Biochemist: The target is the microcin J25-processing protein McjB C-terminal domain-containing protein from Paenibacillus.

Target sequence: MEQELHRKIYDSATLFRRAIEKMDISEYSMSPWFNRFPRACCGDASNLLAKYLREQHGVETIYVCGWRKGQSHAWLEYNDLIIDITADQFEEIFEPAVVTTDKTFHSRFLNQKYSDSDFNKFDSRSIVRLRALYVNVLKKINP

Starting minibinder: NILAENGISAEDVLKAAEESDDFIYVMGKAFAKLPDETLKKVLKALFGEKAPEFENIGHRDHSKDSEDKEIFIEGLRKLAQ

Predicted structure:
Amino acid sequence: MEQELHRKIYDSATLFRRAIEKMDISEYSMSPWFNRFPRACCGDASNLLAKYLREQHGVETIYVCGWRKGQSHAWLEYNDLIIDITADQFEEIFEPAVVTTDKTFHSRFLNQKYSDSDFNKFDSRSIVRLRALYVNVLKKINP
Amino acid sequence: NILAENGISAEDVLKAAEESDDFIYVMGKAFAKLPDETLKKVLKALFGEKAPEFENIGHRDHSKDSEDKEIFIEGLRKLAQ
Repeated sequence: MEQELHRKIYDSATLFRRAIEKMDISEYSMSPWFNRFPRACCGDASNLLAKYLREQHGVETIYVCGWRKGQSHAWLEYNDLIIDITADQFEEIFEPAVVTTDKTFHSRFLNQKYSDSDFNKFDSRSIVRLRALYVNVLKKINP
Repeated sequence: NILAENGISAEDVLKAAEESDDFIYVMGKAFAKLPDETLKKVLKALFGEKAPEFENIGHRDHSKDSEDKEIFIEGLRKLAQ
């Protein structure tokens, strides 16, 4: 992985995570689970971030979901790079954005499933909901 | 029932779920103000052994939405009785 691209992905993931943290309840009424962020919304957060990384850097990610101790978790991967902006819901993780090739933590989530992170290919209800949420996140990035 | 103990009408949530294409949204809105420990108990009452799948709802396998909605509705019907 090029060190410059790694840093750009990290900076963008961090910026996107901070933008989500600035949203208030009126801005995620279509996604009420976001009032529990970073808990309960790792899938939505991942799919939104995937769009942002594609637009900013031309980075095409894969959505990954795995299971640990009866709890599912989702994140993005680009080649061998793990990109996770909701991992700090777990006791072991302190960083709001995890962008790493070290698979130690994420390999503990078993039965990993890989799918498309481009939510424009989802069902129409999901597309409308995620597009509306994405616009609101971008407003925090570019007020 | 556990919903009523927390000021939530199982009948109202059931009606909202039957009128909506998005039971995940309905569930998130209805339970938005529950403490985390109470939410875990509610999810266990509705989903049984599947409850942990809904503790981090935004990363679910969406291909199971139809099956999971039916479980949600049946769980609500039982609590509303």

Structural biologist: All structures and binding changes here are computational predictions, not experimental observations.

Biochemist: What do the binder mutations F54R and I57V do?

Structural biologist: This mutant scores below the starting design. It puts a charge in helix 5 and shortens a hydrophobic side chain in helix 6. Neither design docks convincingly, so contacts offer no explanation.

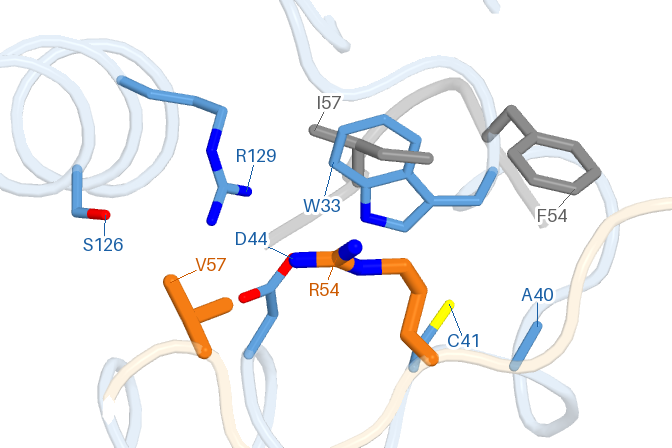
I57V and F54R near target Trp33, Ala40 and Asp44, with the old binder laid onto the new pose (old side chains gray, new orange, target blue). Dashes in these pictures mark polar contacts in a single prediction; the text goes by what most predictions agree on, which may be fewer bonds.

Biochemist: What about F31A with N56P?

Structural biologist: Predicted binding is reduced. Helix 3 loses an aromatic ring and a loop gains a rigid proline, but the placement remains too uncertain to interpret.

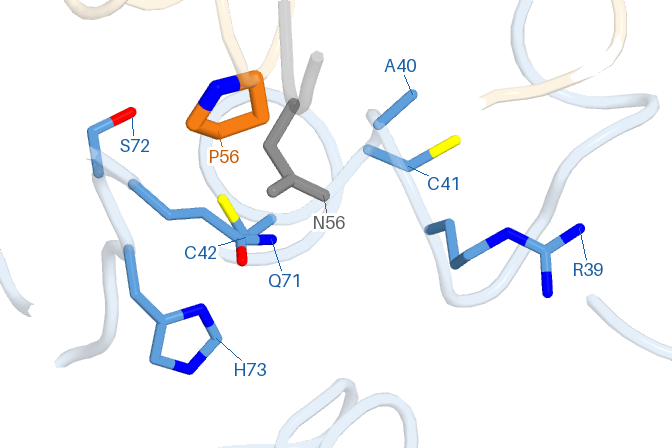
N56P with target Ala40, Cys42 and Ser72.

Biochemist: And D61W, in helix 6?

Structural biologist: It is predicted to bind better and becomes the best design so far. Where there was no reliable pose, Trp61 now rests against target Ser115. Its broad ring plausibly offers more packing surface than a small, charged aspartate.

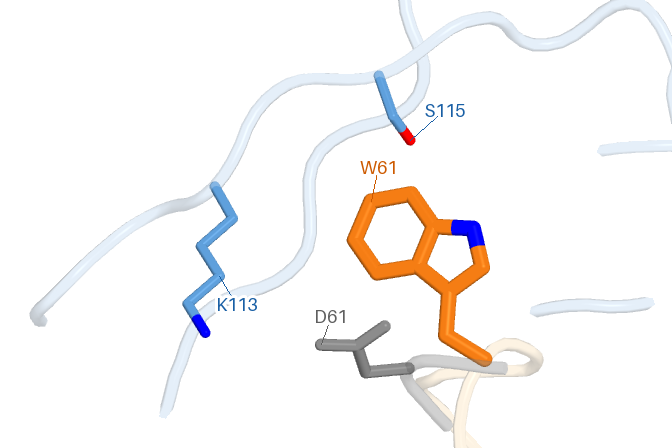
D61W with target Lys113 and Ser115.

Biochemist: With Trp61 in place, how do A45E and R60Y fare?

Structural biologist: The mutant underperforms in silico. Ala45, in helix 4, had no lasting contact with the target, and Arg60, in helix 6, only grazed target Tyr63. Docking becomes uncertain, and those sparse contacts don't say why.

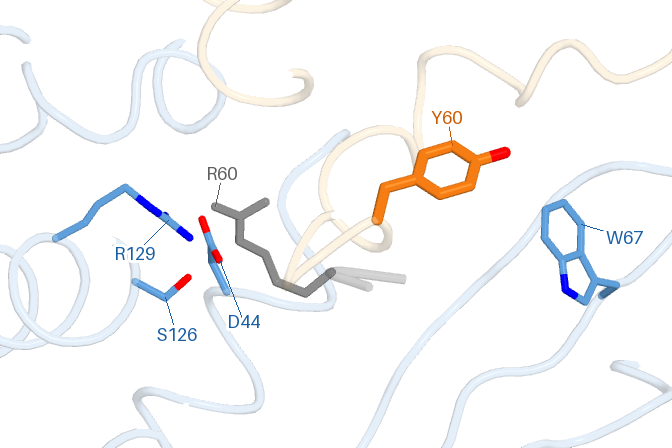
R60Y with target Asp44, Trp67 and Arg129.

Biochemist: What happens with E55L, in helix 5?

Structural biologist: It is expected to be a much weaker binder. Glu55 only brushed target Ala40 and Gln71, yet replacing its charge with a hydrophobic group leaves no dependable pose. The contacts don't account for so large a drop.

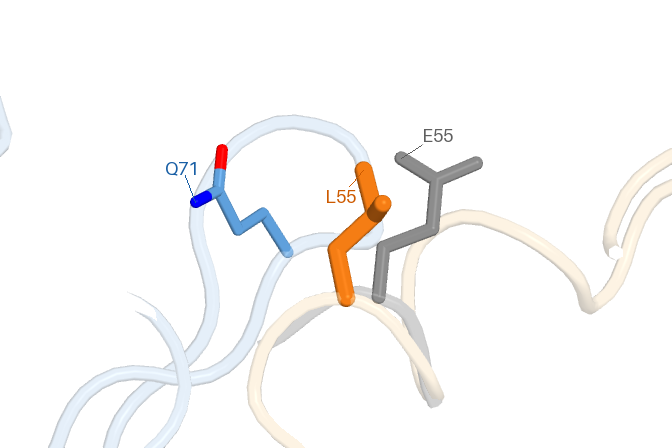
E55L with target Gln71.

Biochemist: How about I24F and R60M?

Structural biologist: That pair scores below the best design so far. In helix 3, Phe24 keeps the backbone hydrogen bond to target Trp33 and adds packing against it. Met60 lies against target Arg129, whereas Arg60 skimmed target Tyr63. Extra contact evidently doesn't guarantee a better prediction.

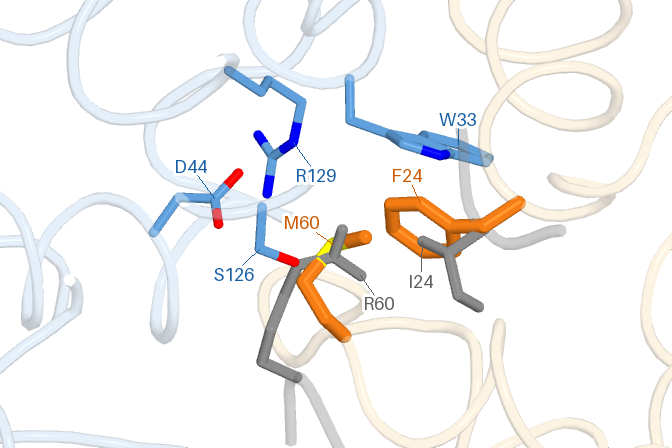
R60M and I24F with target Trp33, Asp44 and Arg129.

Biochemist: And F31L with A32I?

Structural biologist: Predicted binding is greatly reduced, and the pose becomes unreliable. Phe31, in helix 3, lightly touched target Arg36. Ala32, in the following loop, nestled against target Trp33 and hydrogen-bonded to Arg36 through its backbone. A branched isoleucine may crowd that spot, though either mutation could be responsible.

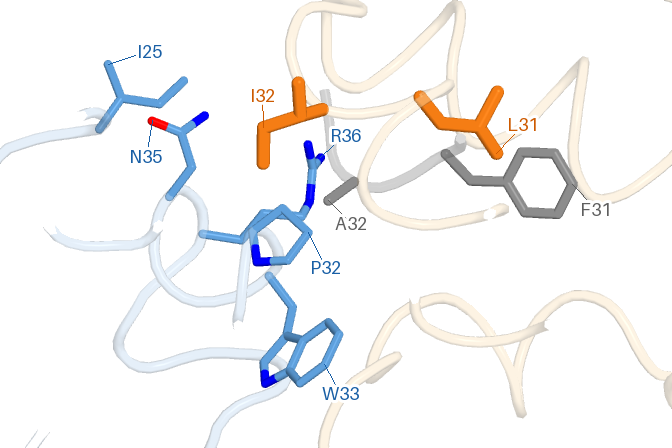
A32I and F31L with target Trp33, Asn35 and Arg36.

Biochemist: What do I57P and G58S do in helix 6?

Structural biologist: The mutant is predicted to bind far better, and both are carried forward. Pro57 keeps isoleucine's packing on target Trp33 and adds Ala40. Gly58 grazed target Cys42 and Gly43, while Ser58 has no consistent partner. Binder His59 moves from target Cys65 to Arg129, binder Trp61 gains target Tyr63, and binder Leu39 leaves Trp33. Both mutations restrict the backbone and may steady this segment, but their contributions can't be separated.

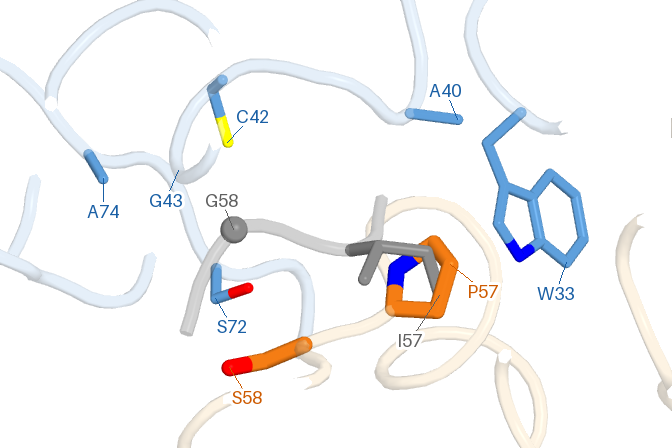
I57P and G58S with target Trp33, Ala40, Cys42 and Gly43.

Biochemist: What about L39A and K64R?

Structural biologist: This mutant scores far below the best design so far and has no trustworthy pose. Leu39, in helix 4, leaned on target Arg36, while Lys64, in a loop, hardly reached target Asp123. Arginine preserves that charge, so I suspect the loss of leucine's bulk, although it isn't isolated.

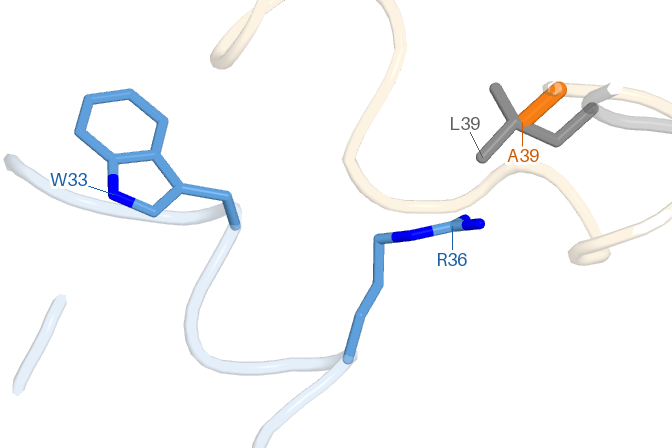
L39A with target Trp33 and Arg36.

Biochemist: And L34W with E53Q?

Structural biologist: It is expected to be a far weaker binder. The loop residue Trp34 retains leucine's backbone hydrogen bond to target Arg36. In helix 5, Gln53 turns a glancing contact with target Gly70 into a hydrogen bond between backbones. However, binder Asn56 comes off target Cys42 and binder His59 off target Arg129, which may outweigh the new bond.

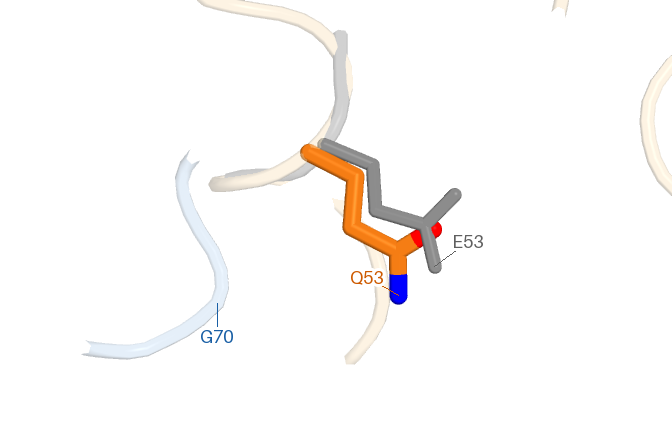
E53Q with target Gly70.

Biochemist: How do D36Q and E55K fare?

Structural biologist: They badly underperform in silico, with no clear docking. Asp36, in helix 4, formed salt bridges with target Arg36 and Arg39, which neutral glutamine cannot do. Lys55 also reverses a charge at the edge of target Ala40 and Gln71. Both make the binder more positive, which may suit those arginines poorly.

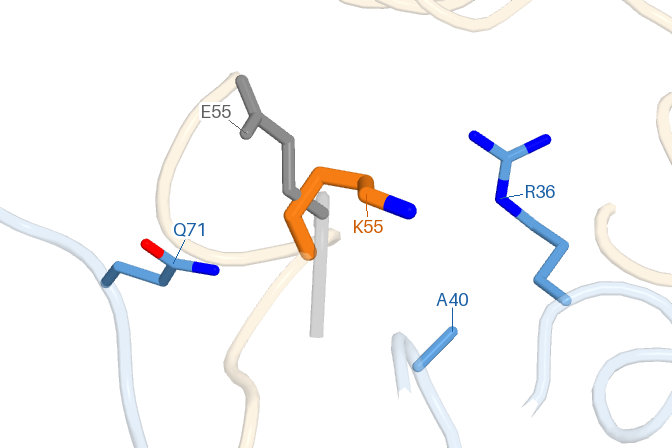
E55K with target Arg36, Ala40 and Gln71, the mutant laid onto the earlier design's pose.

Biochemist: What if E55K comes with G28L?

Structural biologist: Predicted binding is again sharply reduced, and the placement is uncertain. Gly28, in helix 3, just touched target Pro32 and Trp33, so leucine may not fit. Lys55, replacing the glutamate by target Gln71, is shared with the previous mutant, making it suspect without establishing blame.

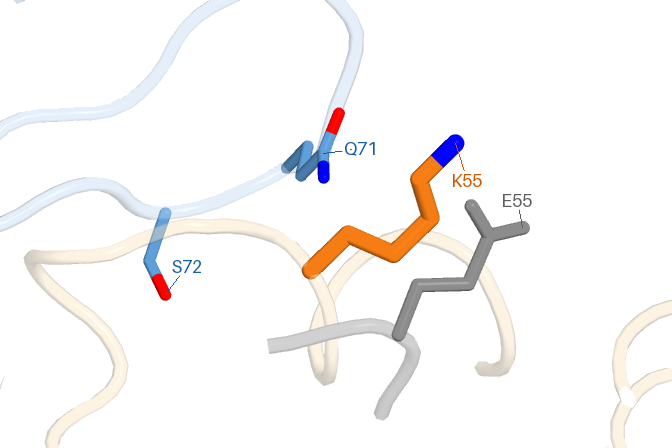
E55K with target Gln71 and Ser72, the mutant laid onto the earlier design's pose.

Biochemist: And R60Y by itself?

Structural biologist: It is predicted to bind worse. In the best design so far, Arg60 packs against target Tyr63 and Phe122 and hydrogen-bonds to Ser115 and the Asp116 backbone. Tyr60 keeps only Phe122, and binder Asp21 loses its salt bridge to target Arg125. Those losses plausibly matter in this setting.

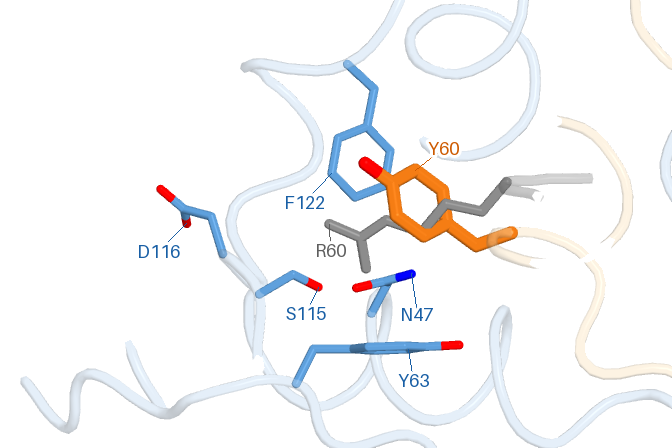
R60Y with target Tyr63, Ser115, Asp116 and Phe122.

Biochemist: What about E55L and R60Y together?

Structural biologist: The pair outperforms the best design so far in silico, and both are kept. Leu55 packs against target Gln71, which glutamate only brushed. Tyr60 gives up arginine's contacts and finds no stable partner, but binder Lys33 gains target Asn35 and binder Leu39 regains target Trp33. Only Leu55 distinguishes this from the previous mutant, so it helps here, perhaps by seating the binder differently. Each mutation alone lowered predicted binding, E55L in an earlier design, so context matters.

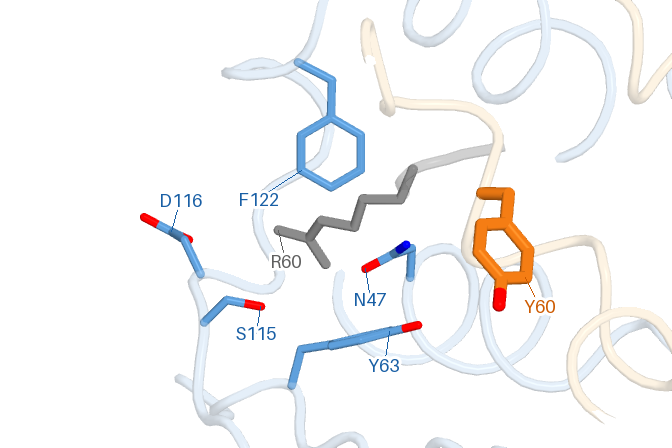
R60Y with target Asn47, Tyr63, Ser115 and Phe122.

Biochemist: What does S66P do, in helix 7?

Structural biologist: It scores far below the best design so far. Neither serine nor proline holds a contact with the target, but binder Asp22 loses its packing on target Arg125. Proline lacks a backbone amide hydrogen and may disturb the helix, an indirect effect at most suggested by these contacts.

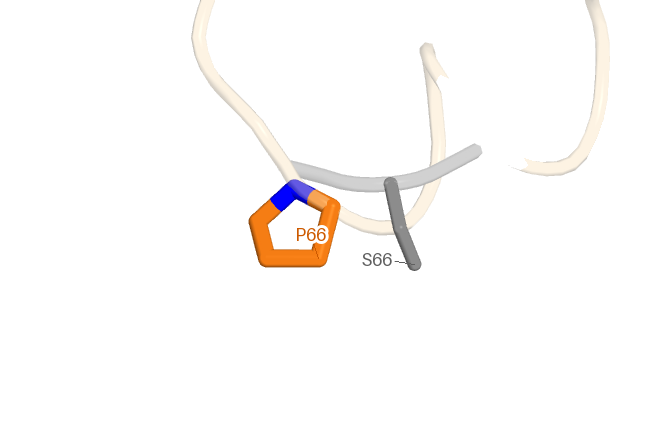
S66P, with no target residue close enough to draw.

Biochemist: And M27V with P52E?

Structural biologist: The mutant is predicted to bind much worse. In helix 3, Val27 still meets target Trp33, as methionine did. In helix 5, Glu52 only skims target Gly70, where proline packed. Binder Asn56 gains target Gln71, but binder Lys29, Lys33 and Leu39 lose target Pro32, Asn35 and Trp33, respectively. Either mutation might loosen the fit.

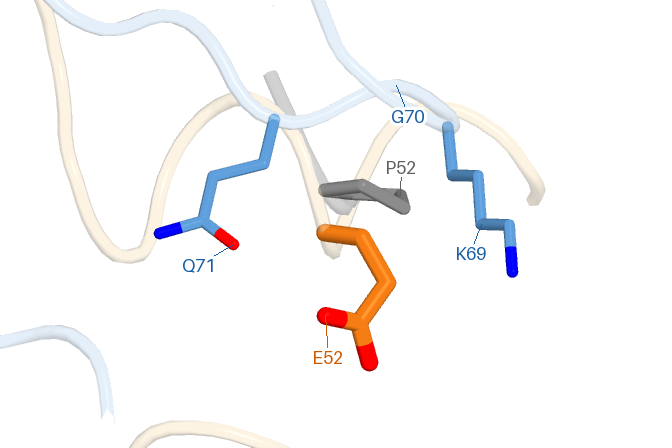
P52E with target Lys69, Gly70 and Gln71.

Biochemist: Which design is best overall?

Structural biologist: The one carrying E55L, I57P, G58S, R60Y and D61W. It is expected to be a far stronger binder than the start, and its modelled interface is confident.

Final sequence: NILAENGISAEDVLKAAEESDDFIYVMGKAFAKLPDETLKKVLKALFGEKAPEFLNPSHYWHSKDSEDKEIFIEGLRKLAQ

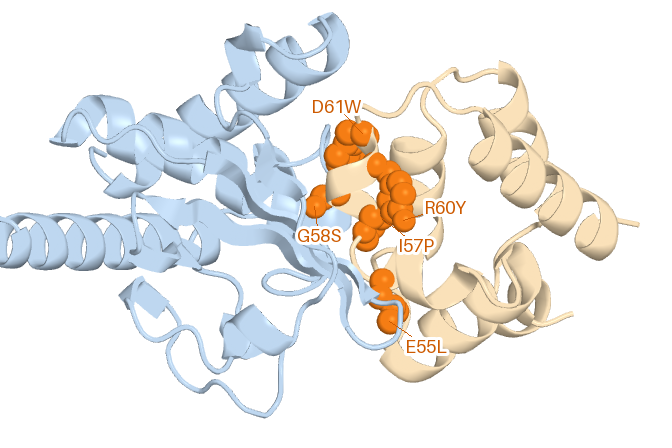
The whole final complex, target pale blue and binder pale orange, with side chains that differ from the start as orange spheres.

Biochemist: So what does this target want from a binder?

Structural biologist: The predictions favor hydrophobic cover for target Trp33, from binder Met27, Ala32, Leu39 and Pro57, with binder Tyr25 against neighboring target Met30 and Pro32. They favor acids facing the target's arginines: Asp36 for Arg36 and Arg39, and Asp21 for Arg125. The binder's backbone also hydrogen-bonds to Trp33 from position 24, and to Arg36 from 32 and 34.

Further along, binder Pro52 and Leu55 supply nonpolar packing against target Gly70 and Gln71. Polar side chains follow, with binder Asn56 and His59 hydrogen-bonding to target Ser72, Ser58 to the target's Gly43 backbone, and His62 to target Ser126. The large ring of binder Trp61 ends up against target Arg129, with a hydrogen bond to target Asp44.

The predictions disfavor proline at binder position 66. Less certainly, because these came in pairs, they disfavor bulk at 28 or 32, trimming Leu39, neutralizing Asp36, replacing Pro52 and putting lysine at 55. Leu55 and Tyr60 are favored only together, in the design carrying Pro57 and Ser58.